# A minibinder on the helical face of a ferritin-like protein

The surface covered by the binder was a stretch of helices on a ferritin-like diiron domain-containing protein from Opitutaceae. Nonpolar side chains lay there among arginines and acidic residues. The binder, a 65-residue miniprotein, met this surface with its second and third helices.

Target sequence: MKNDKIIKLLKTAYSAELESVQNYLANSVWLDGIRAREVSEALAADVTDELGHAQQIAQRLKQLDACPPGSMDLERSQKNLQPSKDPTDVRHVVEGSLAAERDAVYTYREIIEVCDGVDPVTQDLAVRILADEEKHRTLFEGFLKSLDRDKAA

Starting binder sequence: DEELIRRAERLLGEPLSESEKAFILTANAFFERARGGEPISDEDRERDLRIMVIMLRRFRARAAQ

Structure prediction before any mutation:
């Protein structure tokens, strides 16, 4: 049924948002070194945004008569964003964050398409969250450019 | 890109304001970056454009409230 697919995708998105909260928080505390402060501050701010997205998705799931997954049922996929053994590896965190965002973009795009003509409320939520992901990517791409320039110098 | 704007207007069935054109160009650049710089097929380009037009319709609907 169409609701089943929408619910499945919302659960995937919910899991990804909470996984990002956990990984962003861990990395924001773990990073060291000259470039770490700016990235840590951005990650810490993103924790709040990602948690807000998770809350909105959970509320929508309940409106669709579906239970948000508890911690034992959360999907996990962010292997590229696990804290590195080297806390000065800022590039690892920037690249991992961009990879997690890429996966999130694919999920929200699918929600937008599946909801078209069927569930405008869920579609609107997905559109708003996707717009927030664009802002996050722009900031982290800037960090990556700066890191690339430093190596080329 | 003027071609992207013309295609978006064709899908929407209405002209775009200047701010809506800027949204389309920015959103297209965002989707290309999210793909990691991979070559984009005509099918992928059309899919991206449909999503952008859907987003635009949602933004217009909110502004009317």
């Amino acid at each position: 049924m169409k609701n089943d697919k929408i619910i499945k995708l919302l659960k995937t998105a919910y899991s990804a948002e909470l996984e990002s909260v956990q990984n962003y928080l861990a990395n924001s505390v773990w990073l060291d070194g000259i470039r770490a402060r700016e990235v840590s501050e951005a990650l810490a701010a993103d924790v709040t945004d990602e948690l807000g997205h998770a809350q909105q998705i959970a509320q929508r799931l309940k409106q669709l008569d579906a239970c948000p997954p508890g911690s034992m049922d959360l999907e996990r996929s962010q292997k590229n964003l696990q804290p590195s053994k080297d806390p000065t590896d800022v590039r690892h965190v920037v690249e991992g964050s961009l990879a997690a965002e890429r996966d999130a973009v694919y999920t929200y795009r699918e929600i937008i398409e599946v909801c078209d003509g069927v569930d405008p409320v869920t579609q609107d939520l997905a559109v708003r969250i996707l717009a927030d992901e664009e802002k996050h990517r722009t900031l982290f791409e800037g960090f990556l450019k700066s890191l690339d320039r430093d190596k080329a110098a | 890109d003027e071609e992207l704007i013309r295609r978006a207007e064709r899908l929407l069935g209405e002209p775009l304001s200047e701010s809506e054109k800027a949204f389309i160009l920015t959103a297209n650049a965002f989707f290309e970056r999210a793909r990691g710089g991979e070559p984009i097929s005509d099918e992928d380009r059309e899919r991206d454009l449909r999503i952008m037009v859907i987003m635009l319709r949602r933004f217009r609907a909110r502004a009317a409230q």

In the starting complex, the binder's F30, F31, I51, I54, M55 and F59 lay against a strip that included the target's V105, I112, V127 and L130. Around them, the binder's R33, R47, D48 and R62 formed salt bridges with the target's E141, E113, R109 and D124, respectively.

All structures, and all verdicts on whether a mutation helped, harmed or spared binding, came from computation rather than measurement. Each step introduced one binder mutation into the template, meaning the best design up to that point.

## R58->H

Under R58->H, the interface was predicted to become stronger. The arginine, on the binder's third helix, had rested against the target's P120, D124 and V127. Histidine gave up P120 but packed against Q123, D124 and V127 and hydrogen-bonded to Q123 and D124. Its compact ring probably placed polar atoms where the longer arginine had not. H58 entered the template.

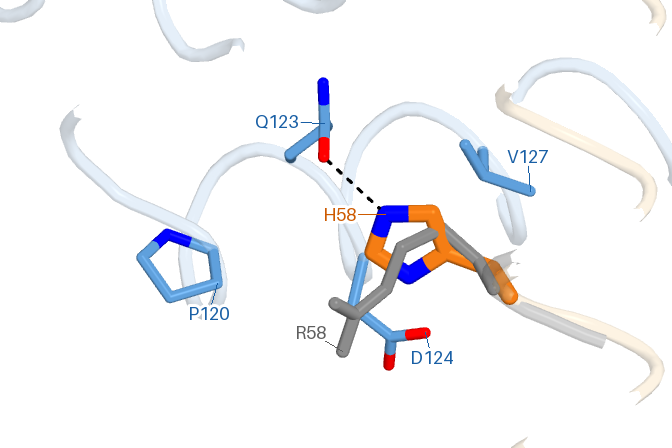
R58->H beside the target's P120, Q123, D124 and V127, with the old side chain gray, the new one orange and target residues blue. These views use one predicted model apiece and draw its polar contacts as dashes; only those that persist from model to model count as bonds in the text.

## R33->I

Introduced into the template, R33->I produced a predicted loss in binding. On the second helix, the arginine had lain along the target's E141 and paired with its charge. Isoleucine only grazed E141 and R137, presumably lacking both the reach and the charge to engage the glutamate. R33 was retained.

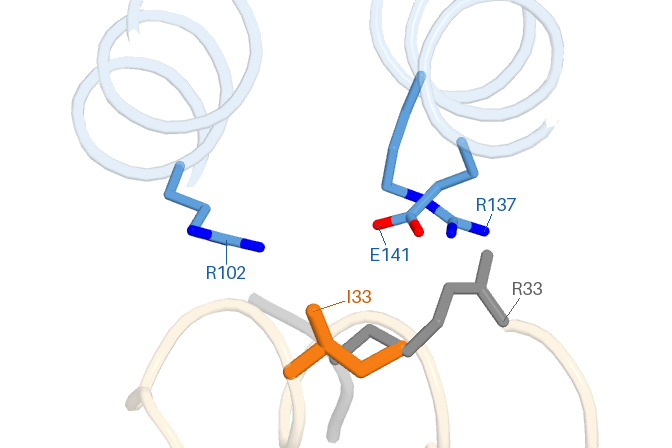
R33->I with the target's R102, R137 and E141.

## H58->Y

When H58->Y was introduced, predicted binding declined sharply. The variant had no reliable docked arrangement, so its contacts could not be read. Tyrosine's larger ring and more distant polar group may have been unable to reproduce histidine's hydrogen bonds to the target's Q123 and D124. The template kept H58.

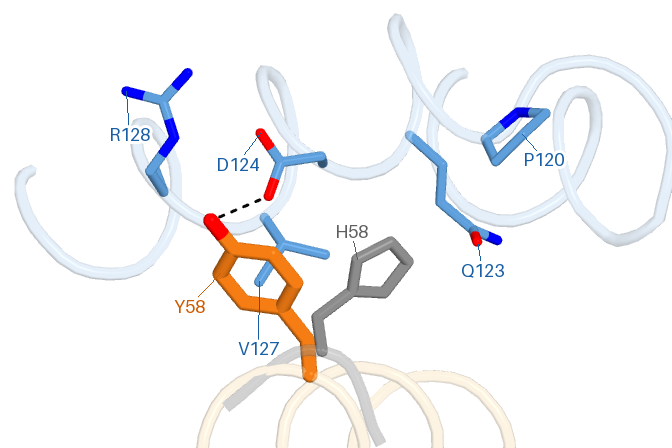
H58->Y among the target's P120, Q123, D124, V127 and R128.

## I51->Q

Per the model, binding after I51->Q moved steeply downward. The isoleucine, on the third helix, had nestled against the target's R109, I112 and E113; with glutamine, the binder could not be placed with confidence. Charged residues have nonpolar stems, and these stems, together with I112, probably suited a branched hydrocarbon better than an amide. I51 stayed.

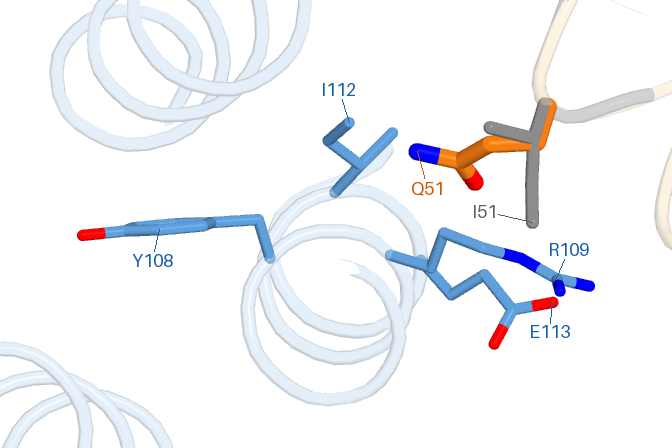
I51->Q, laid onto the template's pose, with the target's Y108, R109, I112 and E113.

## D48->P

The D48->P variant was dropped, being predicted to bind far worse. The aspartate had formed a salt bridge with the target's R109, and no dependable complex emerged without it. Proline removes the charge but also lacks the backbone hydrogen that a helix uses, so the loss could have reflected the missing bridge, a distorted third helix, or both.

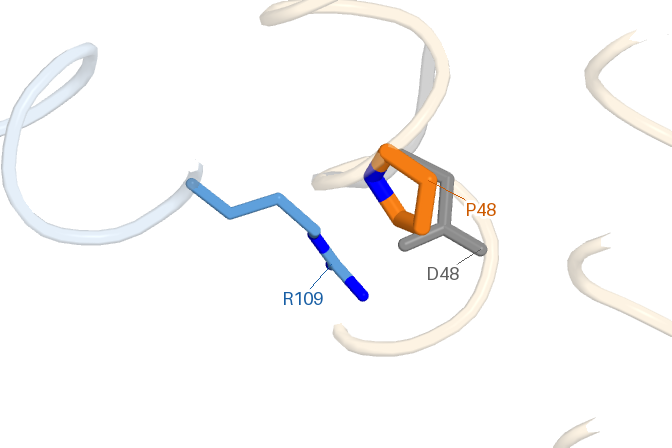
D48->P, superimposed on the template's pose, near the target's R109.

## F59->Y

In the model, the interface after F59->Y was plausibly as stable as before. Phenylalanine, late in the third helix, had packed against the target's V127, whereas tyrosine merely brushed V127 and A131. Elsewhere, the binder's F30 gained contact with the target's E133. The added hydroxyl brought no evident advantage, and F59 remained.

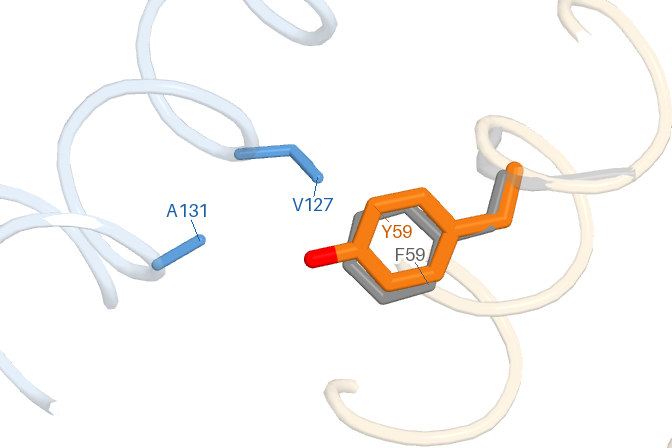
F59->Y beside the target's V127 and A131.

## F59->I

Under F59->I, the computed interface became neither stronger nor weaker. Isoleucine lost the contact with the target's V127 and made no lasting replacement. Together with the tyrosine result, this suggested that the phenylalanine contributed little, despite touching the target. The template was unchanged.

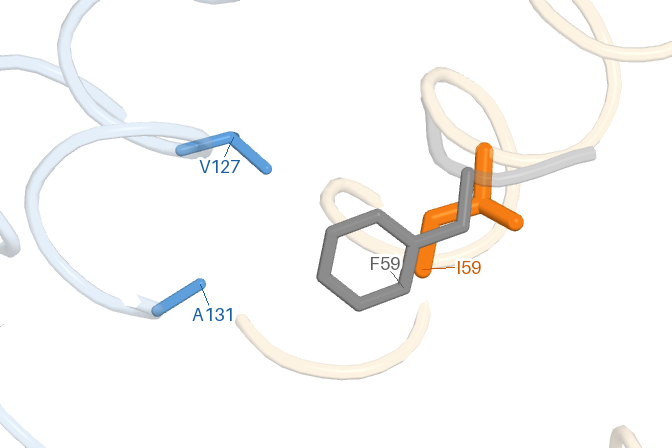
F59->I with the target's V127 and A131.

## F30->S

The mutation F30->S produced a loss in modelled binding. The phenylalanine, on the second helix, had covered the target's V105, E134 and R137. Serine hydrogen-bonded to E134 and R137, and its backbone also bonded to R137, but the ring's packing vanished, as did the contact between the binder's F31 and the target's L130. The new polar bonds apparently could not repay the lost nonpolar surface. F30 was kept.

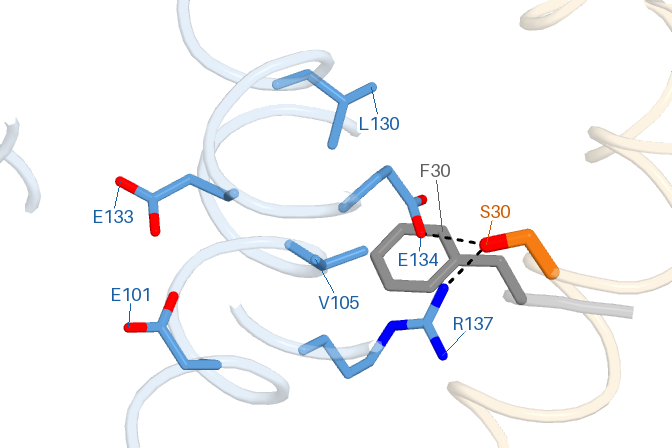
F30->S amid the target's V105, L130, E133, E134 and R137.

## H58->Q

When H58->Q entered the template, predicted binding fell far, and no trustworthy placement of the binder remained. Glutamine can donate and accept hydrogen bonds, so polarity alone did not seem to explain histidine's fit at the target's Q123 and D124. Ring shape may have mattered, although the contacts did not explain why arginine had been tolerated and glutamine was not. H58 stayed.

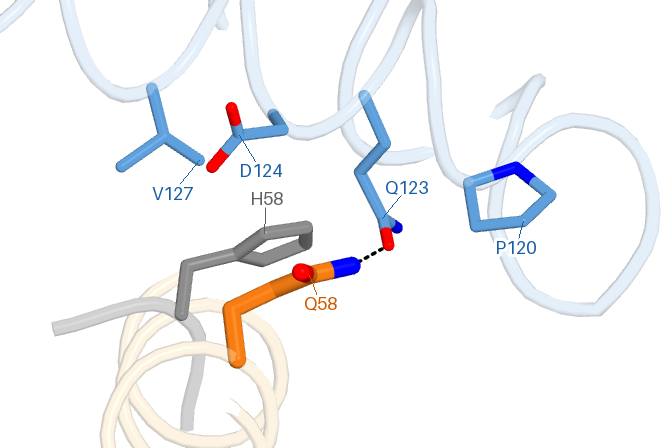
H58->Q near the target's P120, Q123, D124 and V127.

## F30->H

According to the model, binding after F30->H moved downward. Histidine made a backbone hydrogen bond to the target's R137 but did not reproduce the packing against V105, E134 and R137. As with serine, the likely cost was lost nonpolar contact, which a smaller, more polar ring could not supply. The template retained F30.

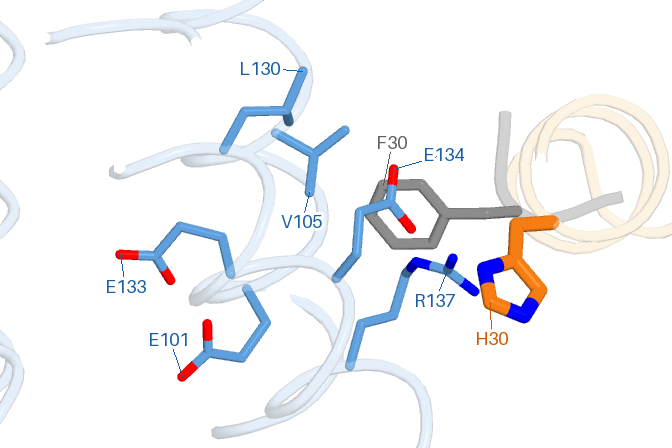
F30->H surrounded by the target's V105, L130, E133, E134 and R137.

## T26->M

The T26->M variant showed no predicted gain or loss. Threonine, on the second helix, had only skimmed the target's E134, and methionine did the same. Nearby, the binder's F30 picked up the target's L130 and E133, and the backbone of the binder's R33 bonded to the target's R137, without net benefit. A longer nonpolar chain seemed to offer the glutamate little, and the mutation was not adopted.

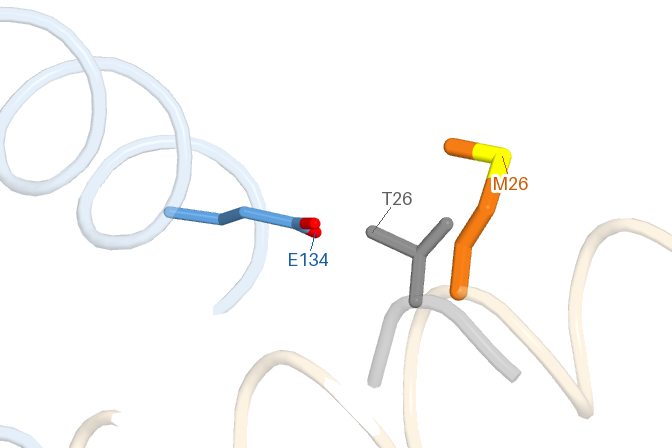
T26->M next to the target's E134.

## R47->E

The modelled interface after R47->E was much less stable. The third-helix arginine had packed against the target's E113 and formed a salt bridge with it, despite lying near the like charge of R109. The variant yielded no credible complex. Charge reversal probably turned attraction to E113 into repulsion, outweighing any relief near R109. R47 remained.

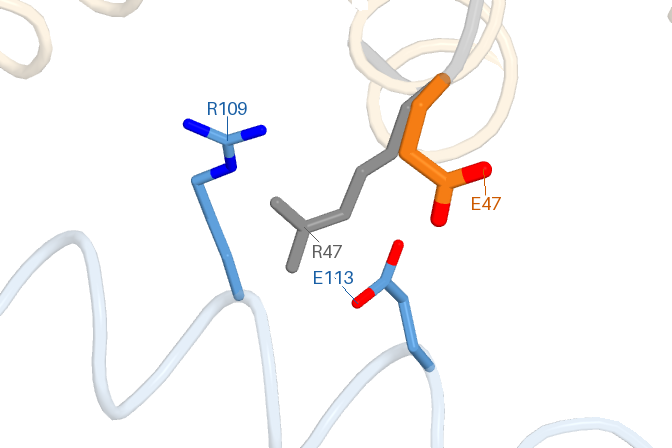
R47->E, overlaid on the template's pose, with the target's R109 and E113.

## I54->M

Under I54->M, the interface was predicted to become far weaker. Isoleucine, on the third helix, had fitted against the target's I112, Q123 and loop residue D116; with methionine, the binder's position became uncertain. Both side chains are nonpolar, so the site may have depended on isoleucine's short, branched shape. I54 was kept.

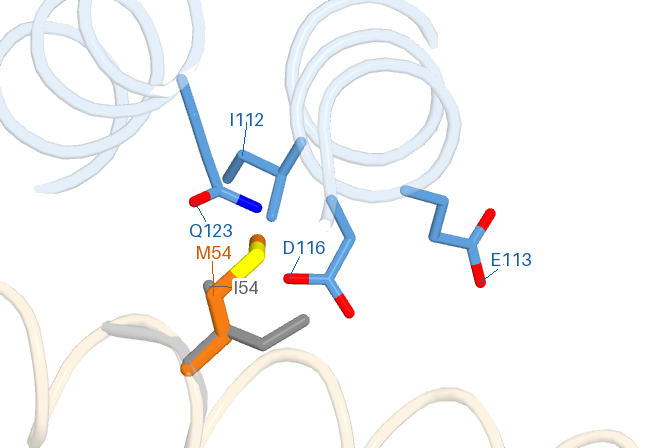
I54->M, placed on the template's pose, with the target's I112, E113, D116 and Q123.

## T26->R

Introduced into the template, T26->R produced a predicted gain in binding. Where threonine had scarcely reached the target's E134, arginine lay against it and formed a salt bridge. Methionine had supplied length without benefit, so the positive charge was the likely difference. R26 joined H58 in the template.

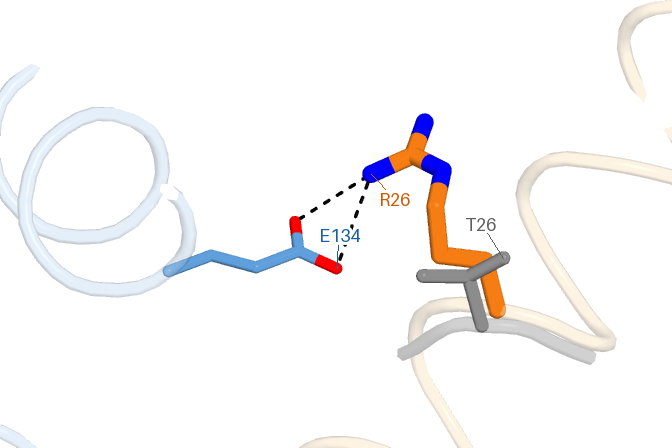
T26->R beside the target's E134.

## F30->A

When F30->A was introduced, computed binding declined. In this template, the ring had spanned the target's V105, E133, E134 and R137, while alanine held on to E134 alone. The replacement was still nonpolar, which suggested that the site needed breadth as well as hydrophobicity. F30 again stayed.

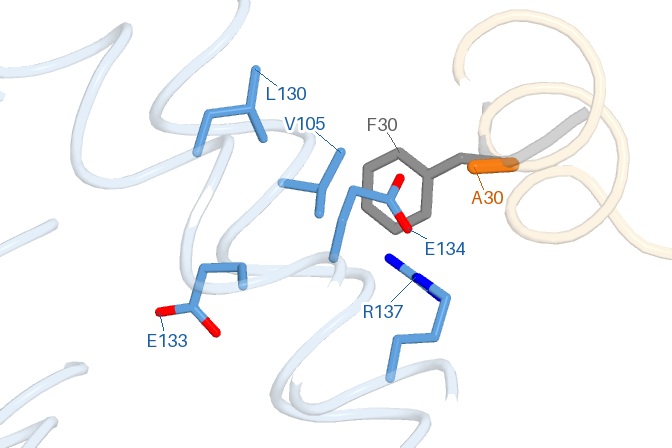
F30->A among the target's V105, L130, E133, E134 and R137.

## R26->L

Per the model, binding after R26->L moved downward. The salt bridge and packing with the target's E134 gave way to a glancing touch, like that of threonine and methionine. This supported the inference that the position paid off through charge pairing. R26 was retained.

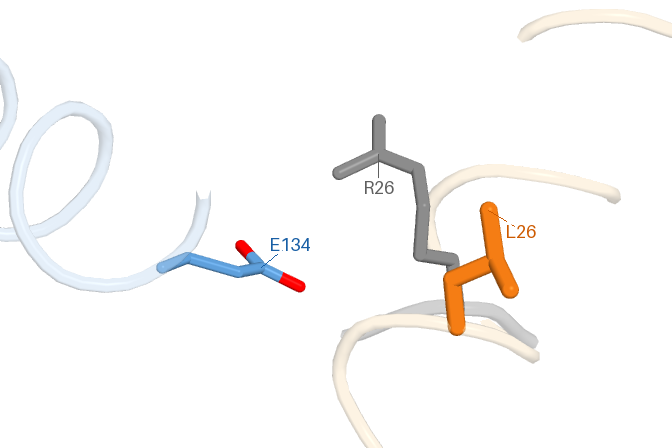
R26->L near the target's E134.

## A34->V

The A34->V variant was kept, being predicted to bind far better. Alanine, on the second helix, had sat just at the edge of contact with the target's R102, V105, Y106 and R137. Valine packed against all of them. Its added methyl groups probably filled a hollow lined by V105, the tyrosine ring and the arginine stems. The template now carried R26, V34 and H58.

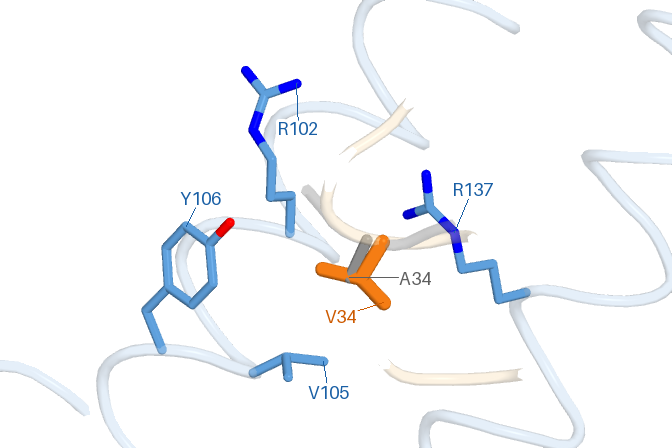
A34->V among the target's R102, V105, Y106 and R137.

## R35->E

The predicted interface after R35->E was less stable. The second-helix arginine had sat near the like charge of the target's R109. Glutamate formed salt bridges with R102 and R109, and both packed against and hydrogen-bonded to Y106. Meanwhile, the target's E113 lost its salt bridge to the binder's R47 and paired with the binder's R50 instead. That exchange may have been costly, but the contacts did not clearly explain the decline. R35 stayed.

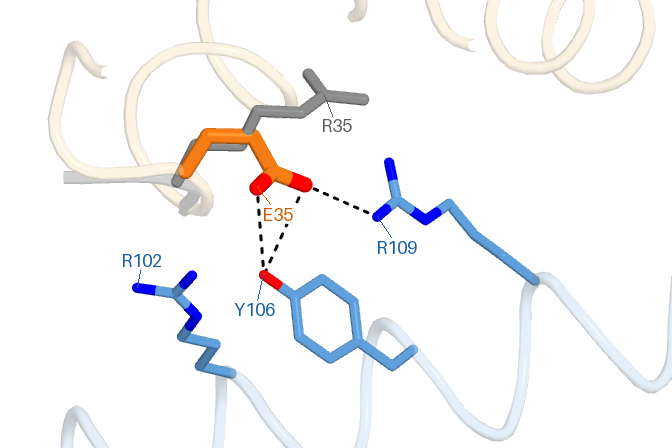
R35->E with the target's R102, Y106 and R109.

## K21->R

Under K21->R, modelled binding held steady. Neither side chain at this second-helix position made sustained contact with the target, and the exchange preserved the charge, so little had changed for the interface. K21 remained.

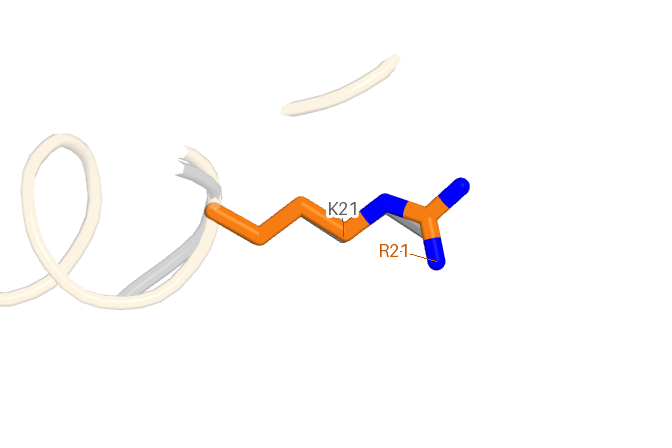
K21->R, with no target residue close enough to be drawn.

## What the target asked of a binder

The best design carried T26->R, A34->V and R58->H, and was predicted to bind far better than the starting design, with a confidently modelled interface.

Final binder sequence: DEELIRRAERLLGEPLSESEKAFILRANAFFERVRGGEPISDEDRERDLRIMVIMLRHFRARAAQ

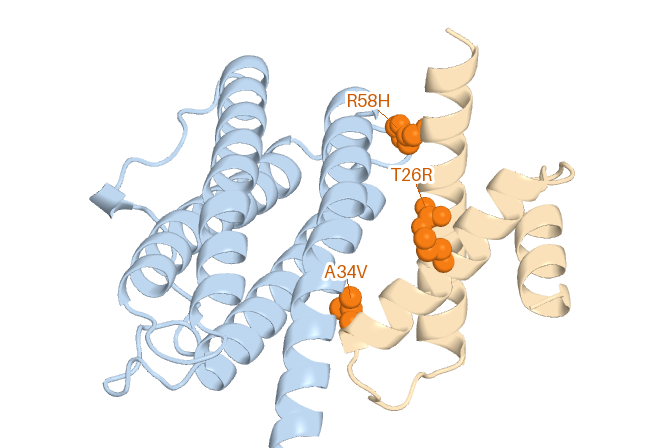
The whole final complex, with the target pale blue, the binder pale orange and the side chains that differ from the start as orange spheres.

The predictions favored closely fitted nonpolar side chains at the heart of the interface: a broad phenylalanine at binder position 30 over the target's V105, valine at 34 beside V105 and Y106, and branched isoleucines at 51 and 54 around I112. The binder's F31 and M55 also packed on the target, but were never varied. At 58, histidine suited the target's Q123 and D124 better than any alternative tried.

Around this core, the predictions favored arginines at binder positions 26, 33 and 47, facing the target's E134, E141 and E113, and aspartate at 48 facing R109, though only proline was tested against it. Positions 21 and 59 tolerated the changes tried.

The models argued against shrinking the ring at 30 or making it polar, putting glutamine at 51, methionine at 54, or tyrosine or glutamine at 58, placing proline at 48, and removing the paired positive charges. They also disfavored glutamate at 35 and serine at 30, where new polar contacts looked attractive but the complex as a whole was predicted to be weaker.